Mutating a minibinder against a surface-adhesin E family protein

The target is a surface-adhesin E family protein from Polynucleobacter.

Target sequence: MDETSMKKLLAFGVSLLAQLLLVQSAWAYLLPVSGYTDEGNLYIDTNTIIRTPPTVTFTYVESFNQCKSYGAISYLSKATNIRLDCNAKRLFALSESYYSGPNLHGKLLGNFQLNDQFGSSPSGDNWPANLLKIGCMPRRY

Starting binder sequence: MTFIERVLKRAERVVRKYGDDAREIISEAANLLKNGEKSVEEAQEMIEKEGKYTPEDIQIILAAILNELLNQ

All structures and outcomes here are computed predictions, so experiments might show something different.

Would the binder's E45D variant be predicted to bind the target less well than the starting design, our parent sequence?

Result: Yes, far less well. Binder E45, in helix 3, has no stable contact with the target, yet shortening it by one carbon leaves no reliably placed complex. The contacts do not explain this, and the mutation is dropped.

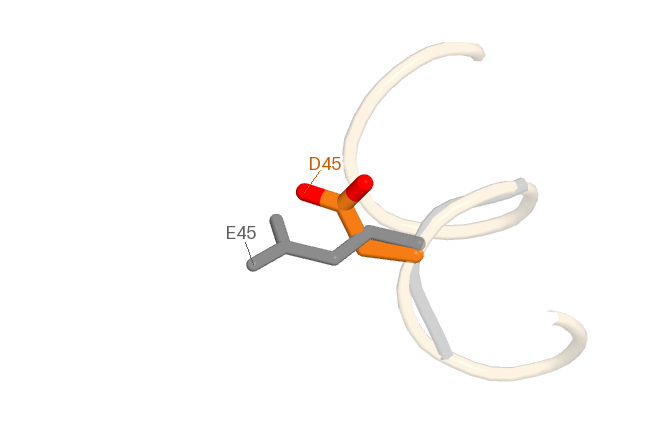
E45D is overlaid on the parent's pose, with the old side chain gray, the new one orange and no target residue (blue in these close-ups) near enough to draw. Here and below, any dashes link polar atoms that lie close in one sampled model; the description keeps to bonds found in a majority of the models.

Can you tell whether L62F, in the binder's helix 4, is likely to hurt the interaction?

Result: Yes, it likely hurts it badly. The leucine rests against target L31, whereas the phenylalanine variant has no dependable binding position. Both residues are hydrophobic, so the ring's size or shape may be the trouble. L62 stays.

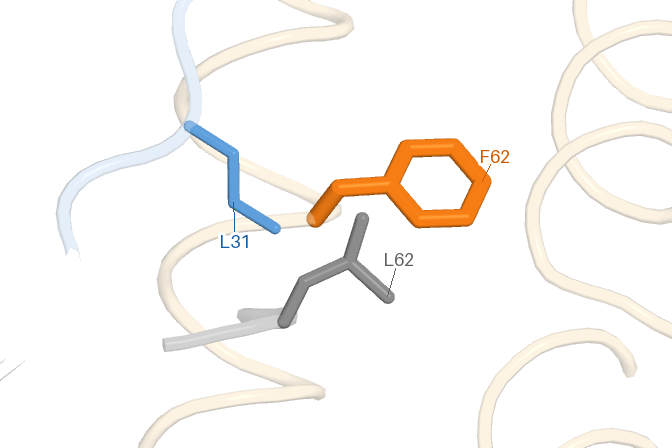
L62F is shown beside target L31.

Is predicted binding diminished in the binder's G36I/Q44I/I58F/Q59Y variant?

Result: Yes, greatly. In the parent sequence, loop residue G36 grazes target P138 and R139, while Q44, I58 and Q59 gather around target Y29. The glutamines also hydrogen-bond to the target, Q44 to T46 and Q59 to the L30 backbone. The more hydrophobic set cannot be placed with confidence and is discarded, with no single mutation identifiable as the cause.

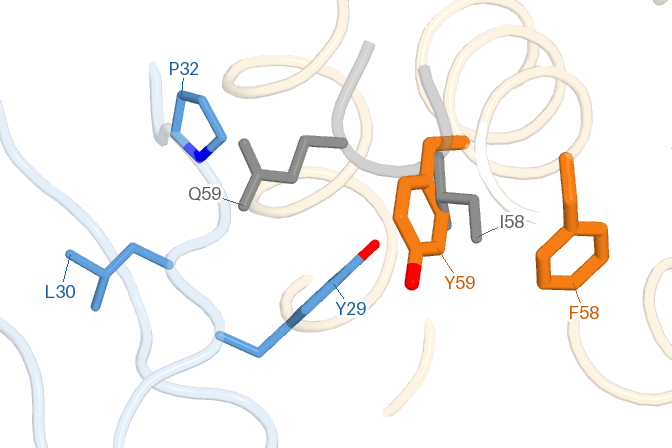
Q59Y and I58F are overlaid on the parent's pose with target Y29, L30 and P32.

Would A63R, in helix 4, be expected to make the binder hold the target less well?

Result: Yes, much less well. The small alanine lightly touches target L31 and P32, and with arginine the complex becomes uncertain. A long, charged side chain plausibly suits this nonpolar patch poorly. The mutation is rejected.

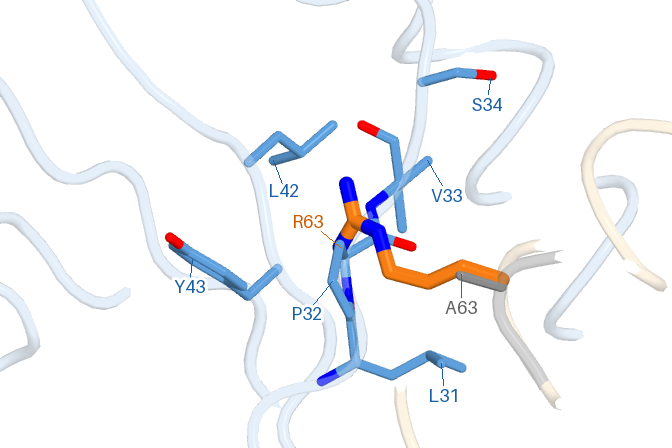
A63R is overlaid on the parent's pose near target L31, P32, V33, S34, L42 and Y43.

Do you expect the binder mutations E48I/Q59E/L66W/L70T to hurt the interaction?

Result: Yes, the predicted harm is large. Binder E48 only brushes target Y29, but Q59 bonds to the target's L30 backbone, L66 lies against its L31, I134 and M137, and L70 against its N130, K133 and I134. The variant finds no clear placement. Tryptophan might crowd the surface and threonine might cover too little, but neither is tested alone. The parent sequence stands.

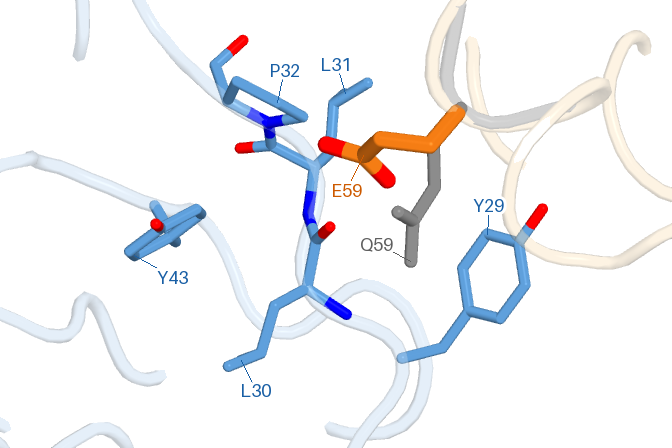
Q59E is overlaid on the parent's pose with target Y29, L30, L31, P32 and Y43.

Is modelled binding diminished when the binder carries E41Y/E42A/L66F/L69Q?

Result: Yes, sharply. In helix 3, binder E41 leans on target I49 and forms a salt bridge with target R51, while E42 pairs with target R140. Binder L66 and, faintly, L69 meet target M137. Removing the negative charges could be why no trustworthy complex emerges, though the leucine replacements may contribute. None is kept.

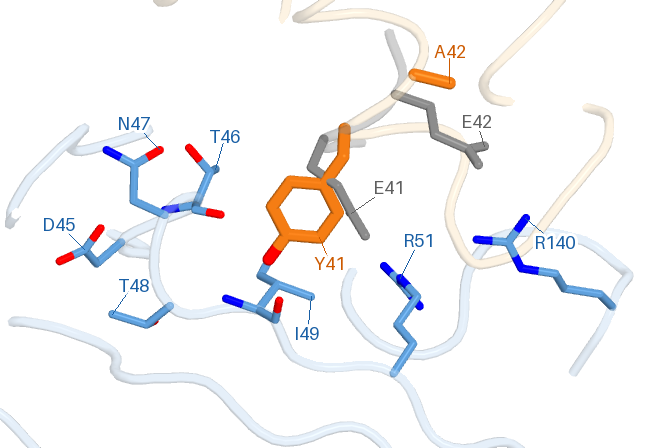
E41Y and E42A are overlaid on the parent's pose with target D45, T46, N47, T48, I49, R51 and R140.

Would the binder's Q44N variant be predicted to bind less well than the parent sequence?

Result: Yes, less well. From helix 3, the glutamine lies against target Y29 and hydrogen-bonds to target T46. Asparagine offers the same amide on a shorter arm, and the binder's position becomes doubtful, which suggests that reach matters. Q44 stays.

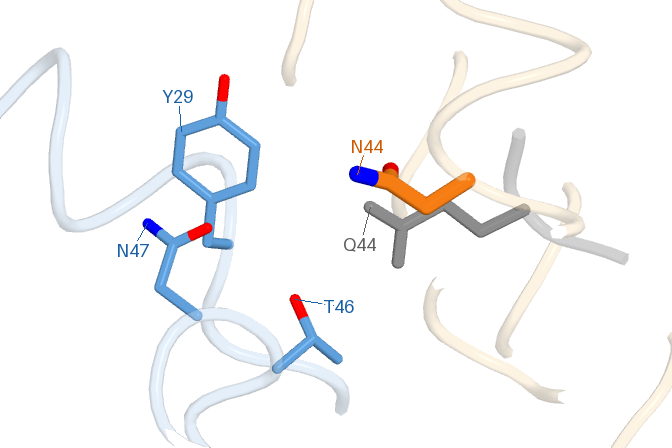
Q44N is shown with target Y29, T46 and N47.

Is N67Y, in the binder's helix 4, likely to hurt the interaction?

Result: Yes, it likely does severe harm. The asparagine hydrogen-bonds to target S34, and the variant has no convincing fit. Tyrosine can hydrogen-bond too, but its hydroxyl sits beyond a bulky ring, perhaps too far out for this serine. It is not adopted.

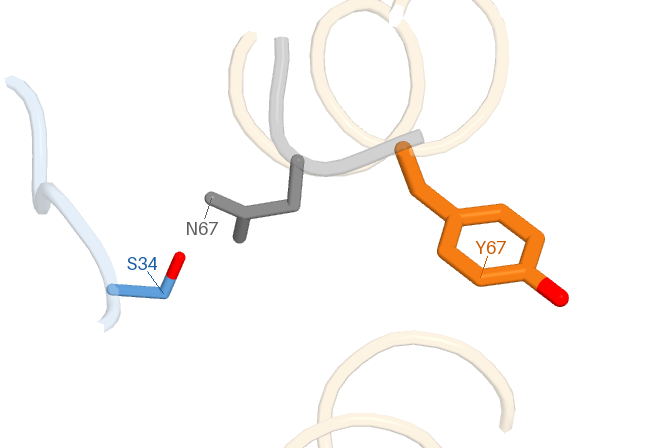
N67Y is overlaid on the parent's pose beside target S34.

Is computed binding diminished in the binder's S39P/E42K/E48G/L70R variant?

Result: Yes, heavily. In the parent sequence, S39 in the loop touches target P138, E42 pairs with target R140, E48 skims target Y29, and L70 lies along the target helix bearing K133. The new positive charges could be repelled by R140 and K133, while proline and glycine could disturb the binder's backbone. This step cannot separate those effects, yields no reliable complex and is set aside.

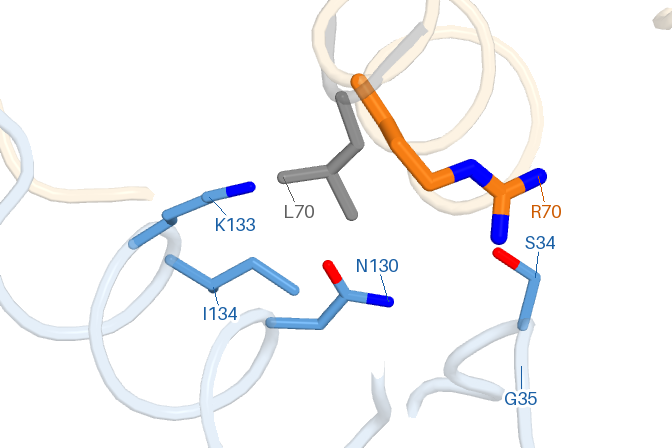
L70R is overlaid on the parent's pose with target S34, G35, N130, K133 and I134.

Would a binder with Q59Y alone be expected to bind less well?

Result: Yes, far less well. This helix 4 glutamine sits against target Y29 and L30 and hydrogen-bonds to the L30 backbone. With tyrosine, the binding arrangement is unresolved. A rigid ring may be unable to approach the target strand as a flexible side chain can. The parent sequence is unchanged.

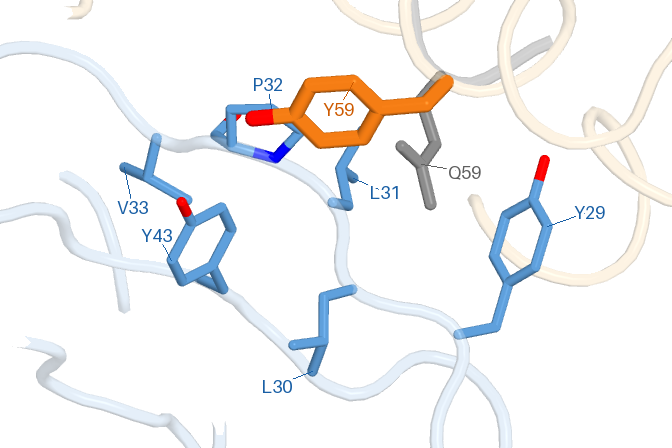
Q59Y is overlaid on the parent's pose with target Y29, L30, L31, P32, V33 and Y43.

Can you say whether K38M/E42D/P55E/N67Y in the binder is likely to hurt the interaction?

Result: Yes, it likely hurts a great deal. Binder K38 just reaches target P138, E42 pairs with target R140, the P55 backbone bonds to target Y29, and N67 bonds to target S34. The variant cannot be positioned reliably and is dropped. N67Y was very damaging alone and may suffice here, so we learn little about its companions.

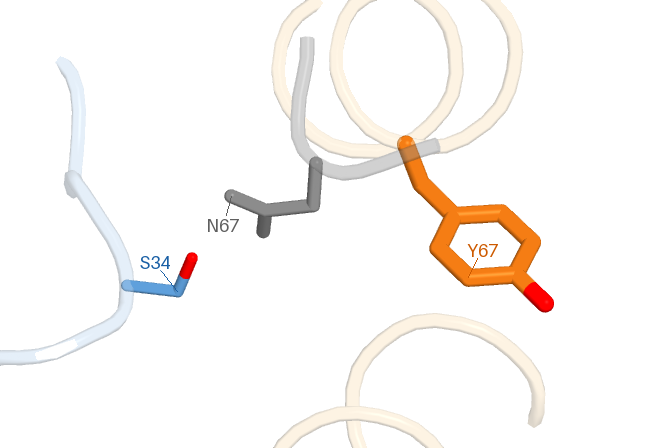
N67Y from this combination is overlaid on the parent's pose beside target S34.

Is predicted binding diminished by L8E, in the binder's helix 1?

Result: No, it is greatly enhanced. Neither leucine nor glutamate makes steady contact with the target, but the interface shifts. Binder F3 now settles against target P32, V33 and S34. Meanwhile, binder I58 leaves target Y29, L62 leaves target L31, and Q59 loses its bond to the target's L30 backbone. The effect is presumably indirect, perhaps through the arrangement of the binder's helices, and the contacts do not establish a cause. L8E joins the parent sequence.

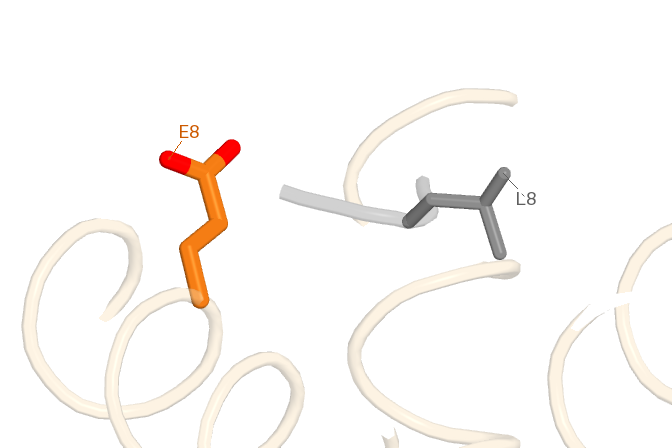
L8E is shown with the old binder laid onto the new pose and no target residue close enough to draw.

Would the binder's N67D variant be predicted to bind less well than this new parent sequence?

Result: No, it would bind better. In the L8E background, N67 has no persistent partner, whereas aspartate hydrogen-bonds to target S34. Binder L62 also returns to target L31, and F3 gives up its new contacts. Aspartate keeps asparagine's size, and its charged carboxylate may be a better acceptor for the serine. N67D is carried forward with L8E.

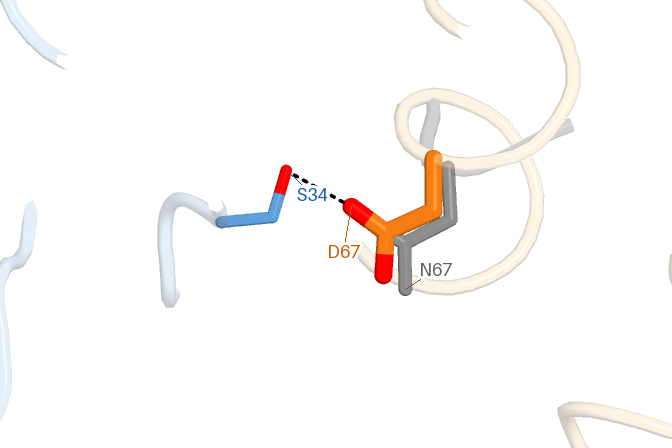
N67D is shown beside target S34.

Do you think L66F, in the binder's helix 4, is likely to hurt the interaction?

Result: Yes, it likely does. Leucine spans target L31, I134 and M137, while phenylalanine keeps only I134 and M137. Binder L62 also loses target L31, and the binder's N35 backbone loses a hydrogen bond to target R140. The flat ring seems to fit this hydrophobic patch less well than a branched chain. L66 stays.

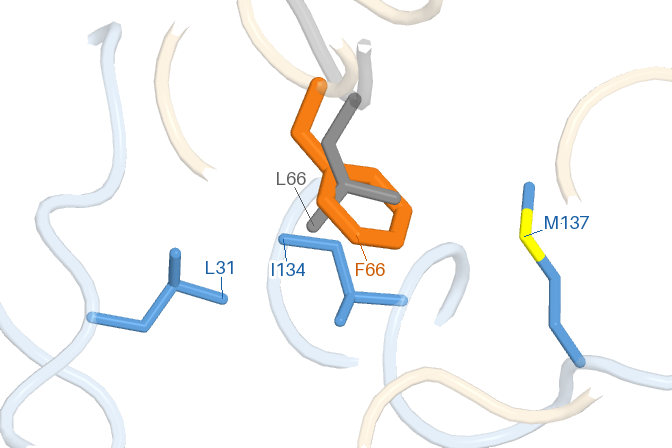
L66F is shown with target L31, I134 and M137.

Is modelled binding diminished by E37D, in a loop of the binder?

Result: No, it is about the same. Glutamate has only glancing contact with target R139 and R140, and the shorter aspartate has no lasting contact, so that touch probably contributes little. The parent sequence keeps E37.

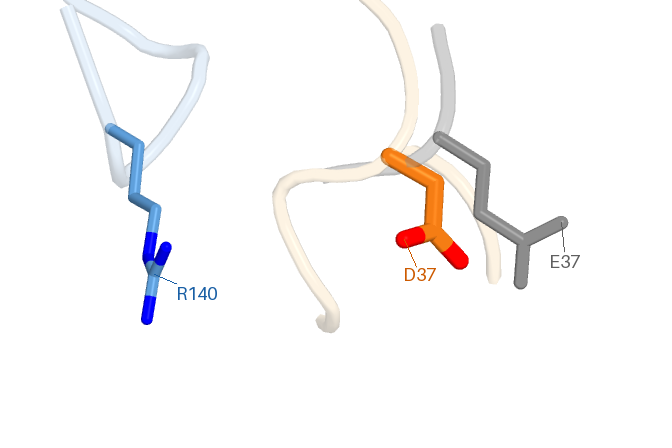
E37D is shown near target R140.

Would the binder's L62Y variant be expected to bind less well than the parent sequence?

Result: Yes, far less well. Tyrosine still meets target L31, as leucine does. Elsewhere, binder Q44 comes to rest against target T46, and E41 stops nestling against target R51. These small shifts hardly explain so large a loss, but together with L62F the outcome suggests that aromatic rings fit poorly here. L62 is retained.

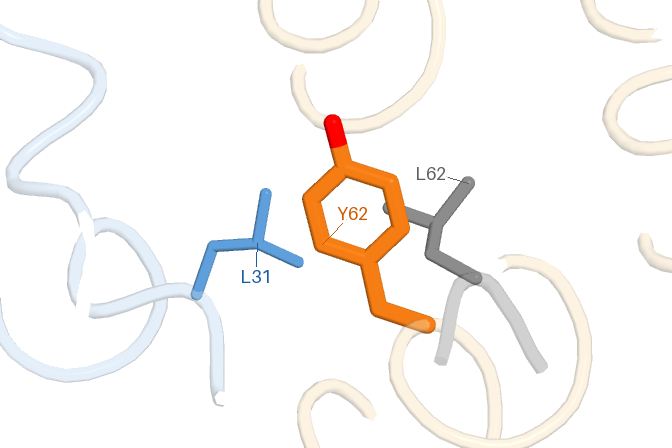
L62Y is shown beside target L31.

Can you tell whether the binder mutations T2S/V40I/Q59R/A63Q are likely to hurt the interaction?

Result: No, they are predicted to help. Binder position 2 has no steady contact before or after. In helix 3, V40 only skims the target, whereas the larger I40 sits against its L31 and I134. Binder Q59, bonded to the target's L30 backbone in the current parent sequence, gives way to an arginine that lies against target Y29 and P32 and makes a backbone hydrogen bond to Y29. Binder Q63 touches target P32, as A63 does in the parent.

Fuller packing may outweigh the losses, which are the backbone hydrogen bonds from binder N35 and G36 to target R140 and a salt bridge from binder E42 to target R139. No mutation can be credited alone, and the whole set is kept.

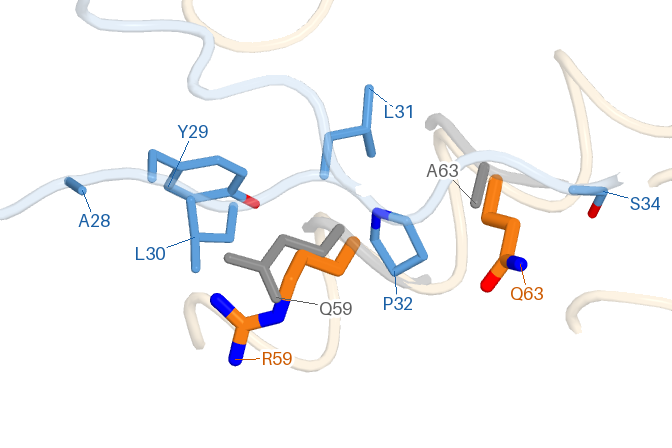
Q59R and A63Q are shown with target A28, Y29, L30, L31, P32 and S34.

The best design overall carries T2S/L8E/V40I/Q59R/A63Q/N67D. It has a confidently modelled interface and is predicted to bind far better than the starting design.

Final binder sequence: MSFIERVEKRAERVVRKYGDDAREIISEAANLLKNGEKSIEEAQEMIEKEGKYTPEDIRIILQAILDELLNQ

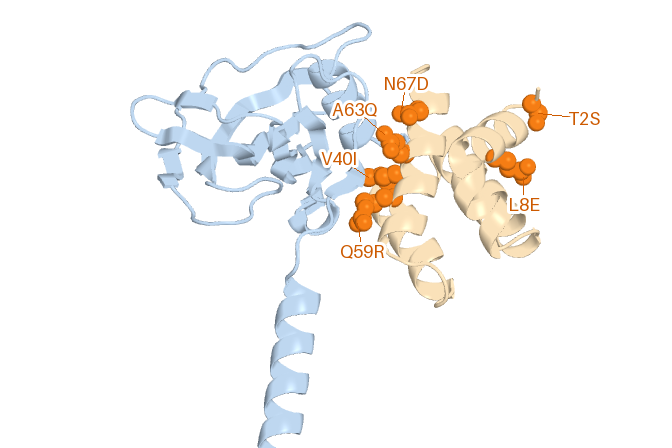
The final complex is shown with the target pale blue, the binder pale orange and the side chains that differ from the start as orange spheres.

What, then, does this target want from a binder? The predictions favor branched aliphatic side chains over the target surface around L31, I134 and M137, supplied by binder I40, L62, L66 and L70. Around these they favor polar groups of suitable reach: glutamine at 44 for target Y29 and T46, and aspartate at 67 for target S34. The best design also keeps binder E41 paired with target R51 and covers target Y29 and P32 with P55, I58, R59 and Q63, although the benefit of each is not isolated. Away from the interface, the predictions favor glutamate at binder positions 8 and 45, for reasons the contacts leave open.

They disfavor tyrosine at binder positions 59, 62 and 67, phenylalanine at 62 and 66, arginine at 63, and shorter side chains at 44 and 45. Added bulk appears acceptable at 40, 59 and 63, but every variant that introduces an aromatic ring is predicted to bind less well.